# Edits to a minibinder for ATP synthase subunit delta

The target is ATP synthase subunit delta from Prochlorococcus.

Target sequence: MPLLNSVTTPYAEALLQVVNENDQTEEMVNEVKQLLTLINDAPELEKTLSSPVLETETKRKIIIEIFSDRINSSLLNFLKLLADRQRIGIVTSILNRFLEIHRENSNIALATVTSAVELTDDQKGLITKKIINIAGTEKLELVTKIDPSLIGGFVASVGSKVIDASLASQIRKLGLSLSK

Starting binder: MSAEEIERLRREISALQSEIVKAREAYVESVKEKPPGGGPPDPEPPPILDALIRLLKRLAALFMALRRAEAEAQ

Predicted structure:
């Protein structure tokens, strides 16, 4: 992590500078999130771009062919730069770092909420209000995950804080109470 | 409509990822047969690379369609 941050931060800051100069930060944030989702869902694409056997020109061609009609030119040019610098293999880390810096600059907390079943929009709203009060930020970005082993309820994490409101935890607490 | 569409897309994605593994392996083998620094660069990309790229473009399109179908089901 520390060595990776020393490499990812300069690239993430360069991308932030480009979008701030063009007043396109929110558009870029949304496109970066969509790109990260695609890469995470498509491991064969990431494995192909990360392959050391493929030449830089091959990686550039793949990037252009797949993304030229899906992302804005600033993000496309950034991906081509990463290929030229032999950094496309850590693109996920670079883009996540970009989002981290953006959230810090905008006073946005990142919360991950894991629930047993998919949360409704009303439930997300209630959880957001609780987490904003705890985090003390102006805004919250909510990332949801499903884990049926929770049985019910949710577990939220914000920075170093964890809120465990799962039914599995409540059953465990009752078991400890009954055992003395 | 939406549950059947999601399952159909997932099956297509699974089959396509298997094809991509084979296409990437074929491309890697074709590159090993051409030592670096040989003659002038090929003026046209090899058909194996074009096939791999076509499969990767299809994969990206299928995942976007899957995400759209999942959003509509909610």
């Amino acid at each position: 992590m520390p060595l990776l941050n020393s490499v990812t931060t300069p690239y993430a800051e360069a991308l932030l500078q480009v979008v701030n100069e063009n007043d396109q930060t929110e558009e870029m944030v949304n496109e970066v999130k969509q790109l990260l989702t695609l890469i995470n869902d498509a491991p064969e694409l990431e494995k192909t771009l990360s392959s050391p056997v493929l030449e830089t020109e091959t990686k550039r061609k793949i990037i252009i062919e797949i993304f030229s009609d899906r992302i804005n030119s600033s993000l496309l040019n950034f991906l081509k730069l990463l290929a030229d610098r032999q950094r496309i293999g850590i693109v996920t880390s670079i883009l996540n770092r970009f989002l981290e810096i953006h959230r810090e600059n905008s006073n946005i907390a990142l919360a991950t909420v894991t629930s047993a079943v998919e949360l409704t929009d009303d439930q997300k709203g209630l959880i957001t209000k609780k987490i904003i009060n705890i985090a003390g930020t102006e805004k919250l970005e909510l990332v949801t995950k499903i884990d049926p082993s929770l049985i019910g309820g949710f577990v939220a994490s914000v920075g170093s804080k964890v809120i465990d409101a799962s039914l599995a935890s409540q059953i465990r607490k009752l078991g400890l109470s009954l055992s003395k | 409509m939406s549950a059947e569409e999601i399952e159909r897309l997932r099956r297509e994605i699974s089959a396509l990822q298997s094809e991509i593994v084979k296409a990437r392996e074929a491309y890697v083998e074709s590159v090993k047969e051409k030592p670096p620094g040989g003659g002038p660069p090929d003026p046209e990309p090899p058909p194996i690379l074009d096939a791999l790229i076509r499969l990767l473009k299809r994969l990206a399109a299928l995942f976007m369609a899957l995400r759209r179908a999942e959003a509509e089901a909610q």

All structures and binding outcomes described here are computed rather than measured.

## Q to L at position 74

The first step changes the binder's terminal Q74, which has no stable target contact, to L. The edit leaves a predicted binder about as good as the reference, the best design so far, and is not kept. L74 only grazes target E118, probably too little to matter.

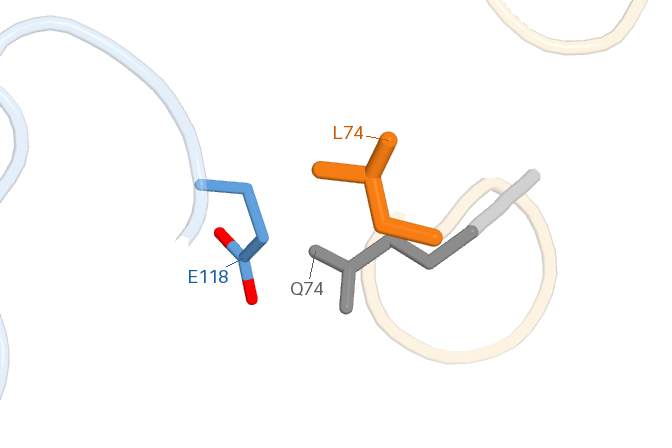
Q to L at position 74 near target E118, with the old side chain gray, the new one orange and target residues blue. Throughout, dashed lines are the polar contacts of just the one model drawn; the discussion ignores those that don't recur across predictions.

## L to F at position 49

Binder L49, in helix 2, rests against target T58. Once F replaces it, predicted affinity is lower, and the edit is dropped. The variant cannot be placed reliably on the target, so its contacts are unknown. A rigid ring may fit poorly here.

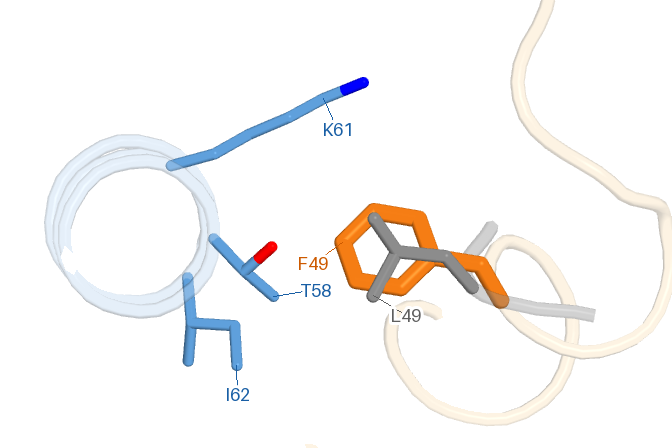
L to F at position 49, with target T58, K61 and I62.

## I to F at position 53 and Q to H at position 74

Binder I53, in helix 2, lies against target K61, I62 and E65, while Q74 has no lasting partner. Applied to the reference, the pair disfavors predicted binding and is discarded. The binding geometry is uncertain. Crowding by F53 is plausible, but neither edit is tested alone.

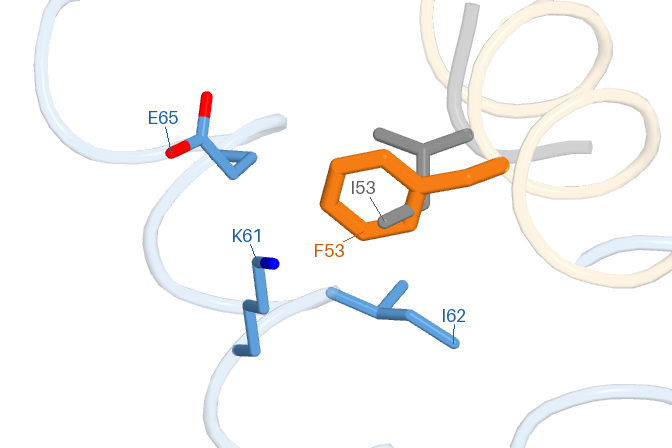
I to F at position 53, with target K61, I62 and E65.

## L to K at position 59

Binder L59, in helix 2, touches target A42. The K variant's predicted affinity appears lower than that of the reference, which stays. No dependable complex emerges, though a charged amine would plausibly be a poor partner for alanine's methyl group.

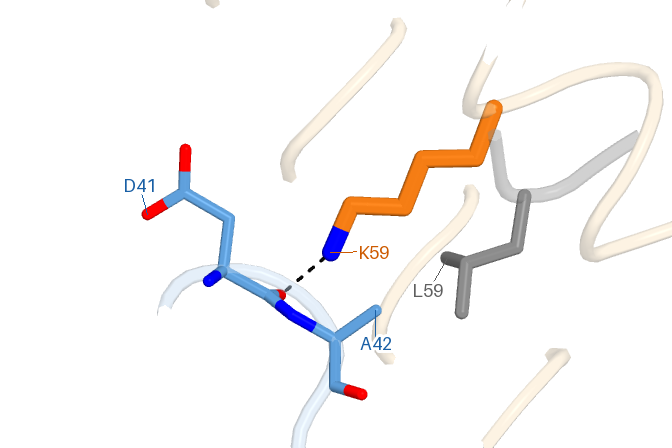
L to K at position 59, with target D41 and A42.

## V to Q at position 28 and A to V at position 61

Binder V28, in helix 1, contacts target V53, and A61, in helix 2, skims target R70. Predicted affinity after both edits stands about level with the reference, and neither is kept. Q28 exchanges the V53 contact for a faint one with target S51, while V61 still only skims R70.

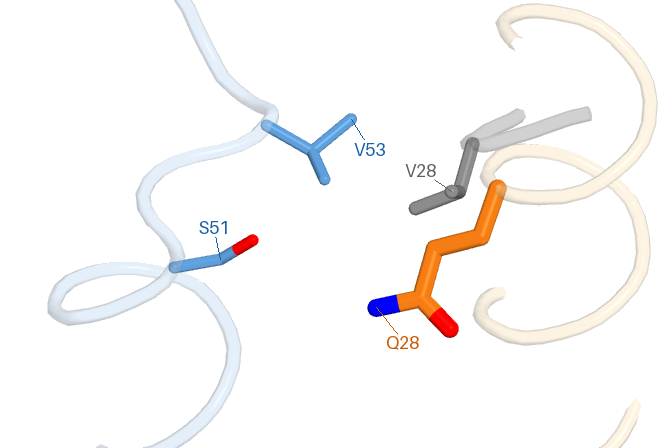
V to Q at position 28, with target S51 and V53.

## A to D at position 61

Here binder A61, marginally in contact with target R70, becomes D. Predicted engagement likely remains steady, and the reference is unchanged. D61 forms a salt bridge with R70, but binder M64 loses R70 and binder K57 loses target I66. These changes may cancel.

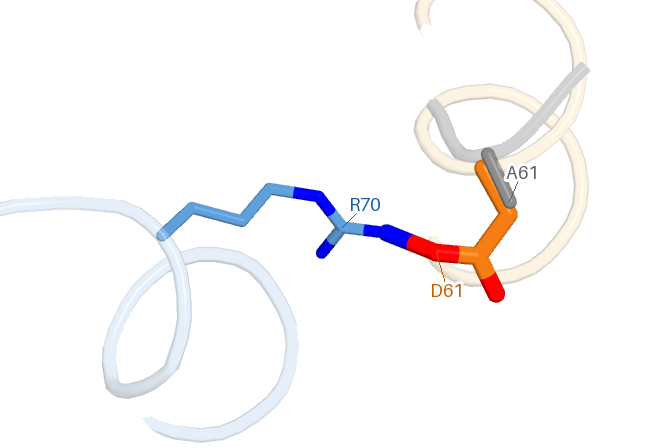
A to D at position 61, with target R70.

## E to Q at position 19 and M to I at position 64

Binder E19, in helix 1, has no persistent target contact, and M64, in helix 2, leans on target R70. The two edits leave a far stronger predicted binder, which becomes the reference. Q19 still has no partner, I64 still meets R70, and binder V31 loses target V53. The contacts do not explain the gain, and neither edit can be credited alone.

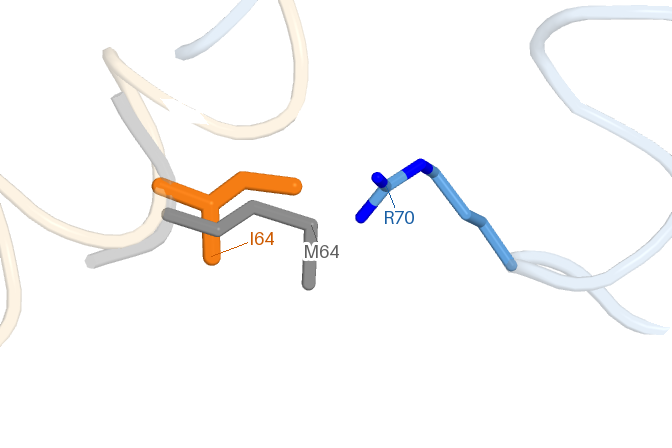
M to I at position 64, with target R70.

## V to E at position 28

Binder V28 sits against target V53. Once E is in its place, predicted affinity is higher, and the variant becomes the reference. E28 hydrogen-bonds to target S51 and contacts V53 and L54. Binder V31 and K32 also gain contact with V53, although binder R24 loses hydrogen bonds to target T48 and the E44 backbone.

Glutamate's methylenes can cover nonpolar residues while its carboxylate accepts a hydrogen bond. The similarly sized Q brought no predicted gain, so the carboxylate may matter, though Q was tried with another edit on an earlier reference.

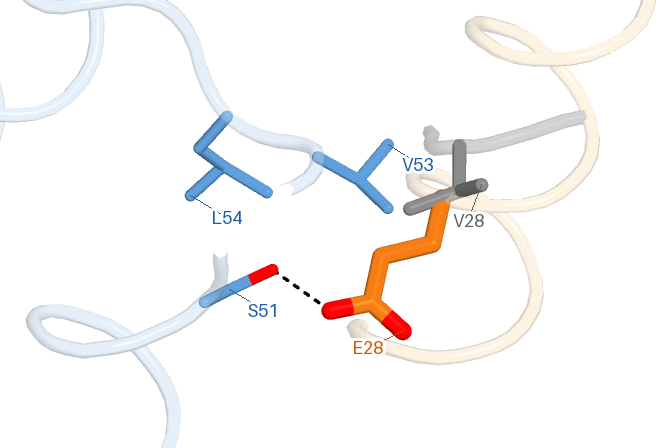
V to E at position 28, with target S51, V53 and L54.

## L to Y at position 59

Binder L59, which contacts target A42, now becomes Y. Applied to the reference, this edit favors predicted binding and is carried forward. Y59 keeps A42, reaches target E44 and hydrogen-bonds to its backbone, and binder R24 recovers both lost hydrogen bonds. Unlike lysine, tyrosine offers a broad surface with an uncharged polar tip, which probably suits this site.

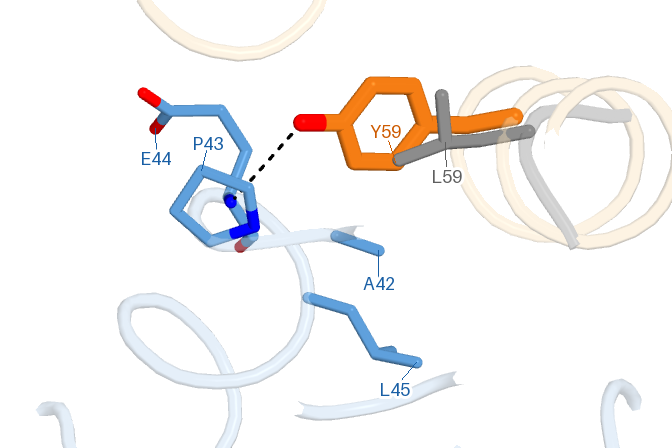
L to Y at position 59, with target A42, P43, E44 and L45.

## P to R at position 35

Binder P35, in the loop between the helices, has no regular target contact. Seemingly, the R variant's predicted affinity is about the same as that of the reference, which is retained. R35 only brushes target V53, suggesting a peripheral position.

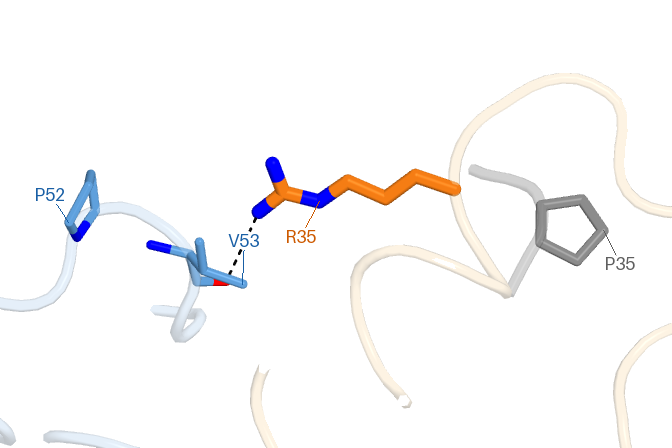
P to R at position 35, with target P52 and V53 and the old binder superimposed on the new pose.

## Y to F at position 27

Binder Y27, in helix 1, lies against target L54 and T58 and hydrogen-bonds to T58. Predicted affinity after the change to F stands far below that of the reference, and the edit is rejected. F27 keeps L54 but loses T58. Binder V21 loses target E44, R24 loses its bond to the E44 backbone, and K32 loses target V53, although binder K57 gains a salt bridge with target E65. Since only a hydroxyl is removed, its hydrogen bond probably anchors helix 1.

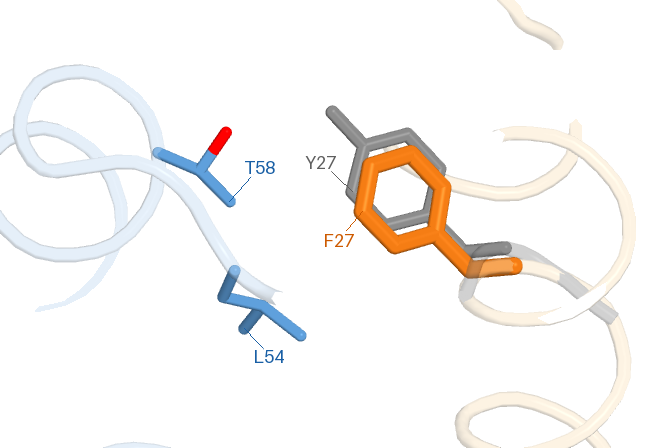
Y to F at position 27, with target L54 and T58.

## L to E at position 49 and K to R at position 57

Binder L49 contacts target T58, while K57, also in helix 2, lightly touches target E65, I66 and R70. Predicted engagement likely holds steady, and neither edit is kept. E49 retains T58, hydrogen-bonds to it and forms a salt bridge with target K61. R57 bonds to the E65 backbone and pairs with target E65 and D69, but approaches the like-charged R70. Repulsion and the cost of shedding water may offset these new bonds.

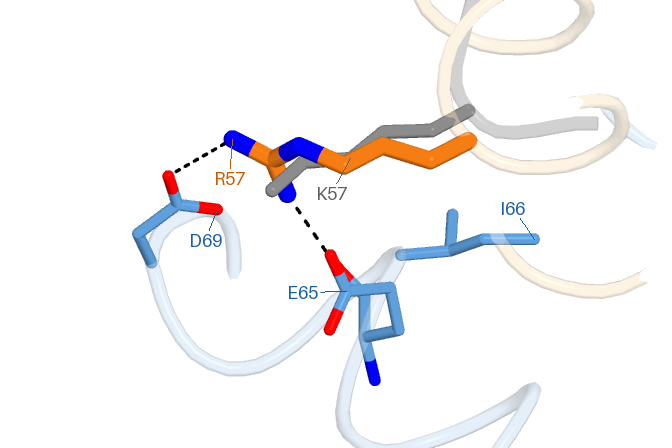
K to R at position 57, with target E65, I66 and D69.

## Q to M at position 17 and L to E at position 49

Binder Q17, in helix 1, touches target E44, and L49 touches target T58. Together the edits leave an equally good predicted binder, so the reference stays. M17 keeps E44, and E49 again bonds to target T58 and K61, while other contacts are both gained and lost. Position 49 seems to tolerate flexible glutamate better than a ring, although E is never tested alone.

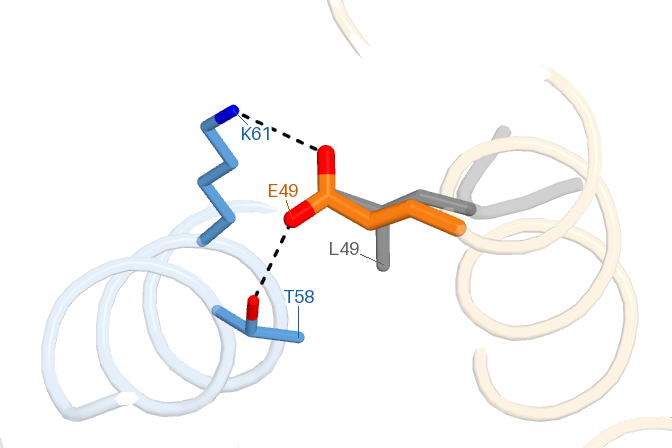
L to E at position 49, with target T58 and K61.

## P to V at position 45 and Y to H at position 59

Binder P45, in the loop, grazes target K61, and Y59 contacts target A42 and E44, bonding to the E44 backbone. With both edits in the sequence, predicted affinity is lower, and they are dropped. V45 has no stable contact, and H59 only skims A42. Binder R24 loses its hydrogen bonds to target T48 and the E44 backbone. Histidine may be too short to replace tyrosine, but V45 could also contribute.

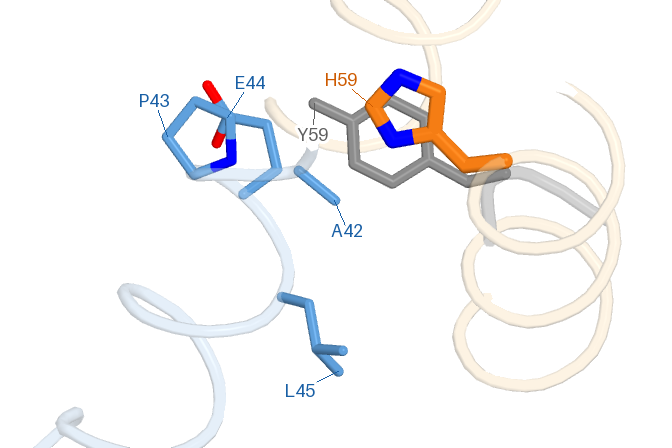
Y to H at position 59, with target A42, P43, E44 and L45.

## R to P at position 24 and Y to L at position 27

Binder R24, in helix 1, forms a salt bridge with target E44 and hydrogen-bonds to its backbone and to T48. Binder Y27 contacts target L54 and bonds to T58. Applied to the reference, the pair strongly disfavors predicted binding and is discarded. No trustworthy placement is found. Proline can disrupt a helix and leucine lacks the hydroxyl, so either edit could be responsible.

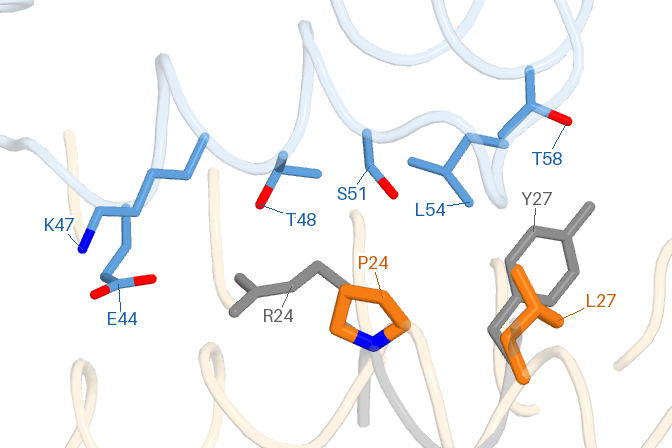
R to P at position 24 and Y to L at position 27, with target E44, T48, L54 and T58.

## The design with Q19, E28, Y59 and I64

The best design carries E to Q at position 19, V to E at position 28, L to Y at position 59 and M to I at position 64. It is predicted to bind far better than the starting binder, with a confidently modelled interface.

Final binder: MSAEEIERLRREISALQSQIVKAREAYEESVKEKPPGGGPPDPEPPPILDALIRLLKRYAALFIALRRAEAEAQ

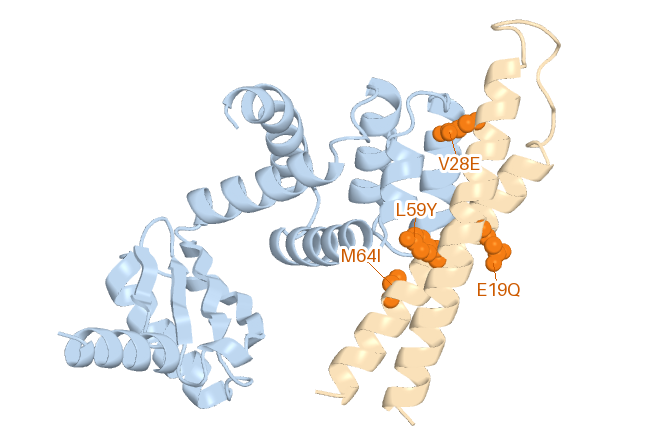
The whole final complex, with the target pale blue, the binder pale orange and side chains that differ from the start as orange spheres.

## What the predictions favor

On binder helix 1, the predictions favor tyrosine at 27, bonded to target T58, and glutamate at 28, against target S51, V53 and L54. Binder R24 links target E44 and T48, though it is never edited alone.

On helix 2, they favor tyrosine at 59, spanning target A42 and E44. Nonpolar binder residues L49, I53, L56, A60 and F63 cover the target surface from L38 to I66, and binder R67 pairs with target D41. Binder Q19 and I64 are supported only as a pair.

The predictions argue against removing the binder's Y27 hydroxyl, or placing phenylalanine at 49 or lysine at 59. Binder F53, H59 and P24 are suspect, but appear only alongside other edits. Extra salt bridges from binder positions 49, 57 and 61, and glancing contacts from 35 and 74, bring no predicted gain.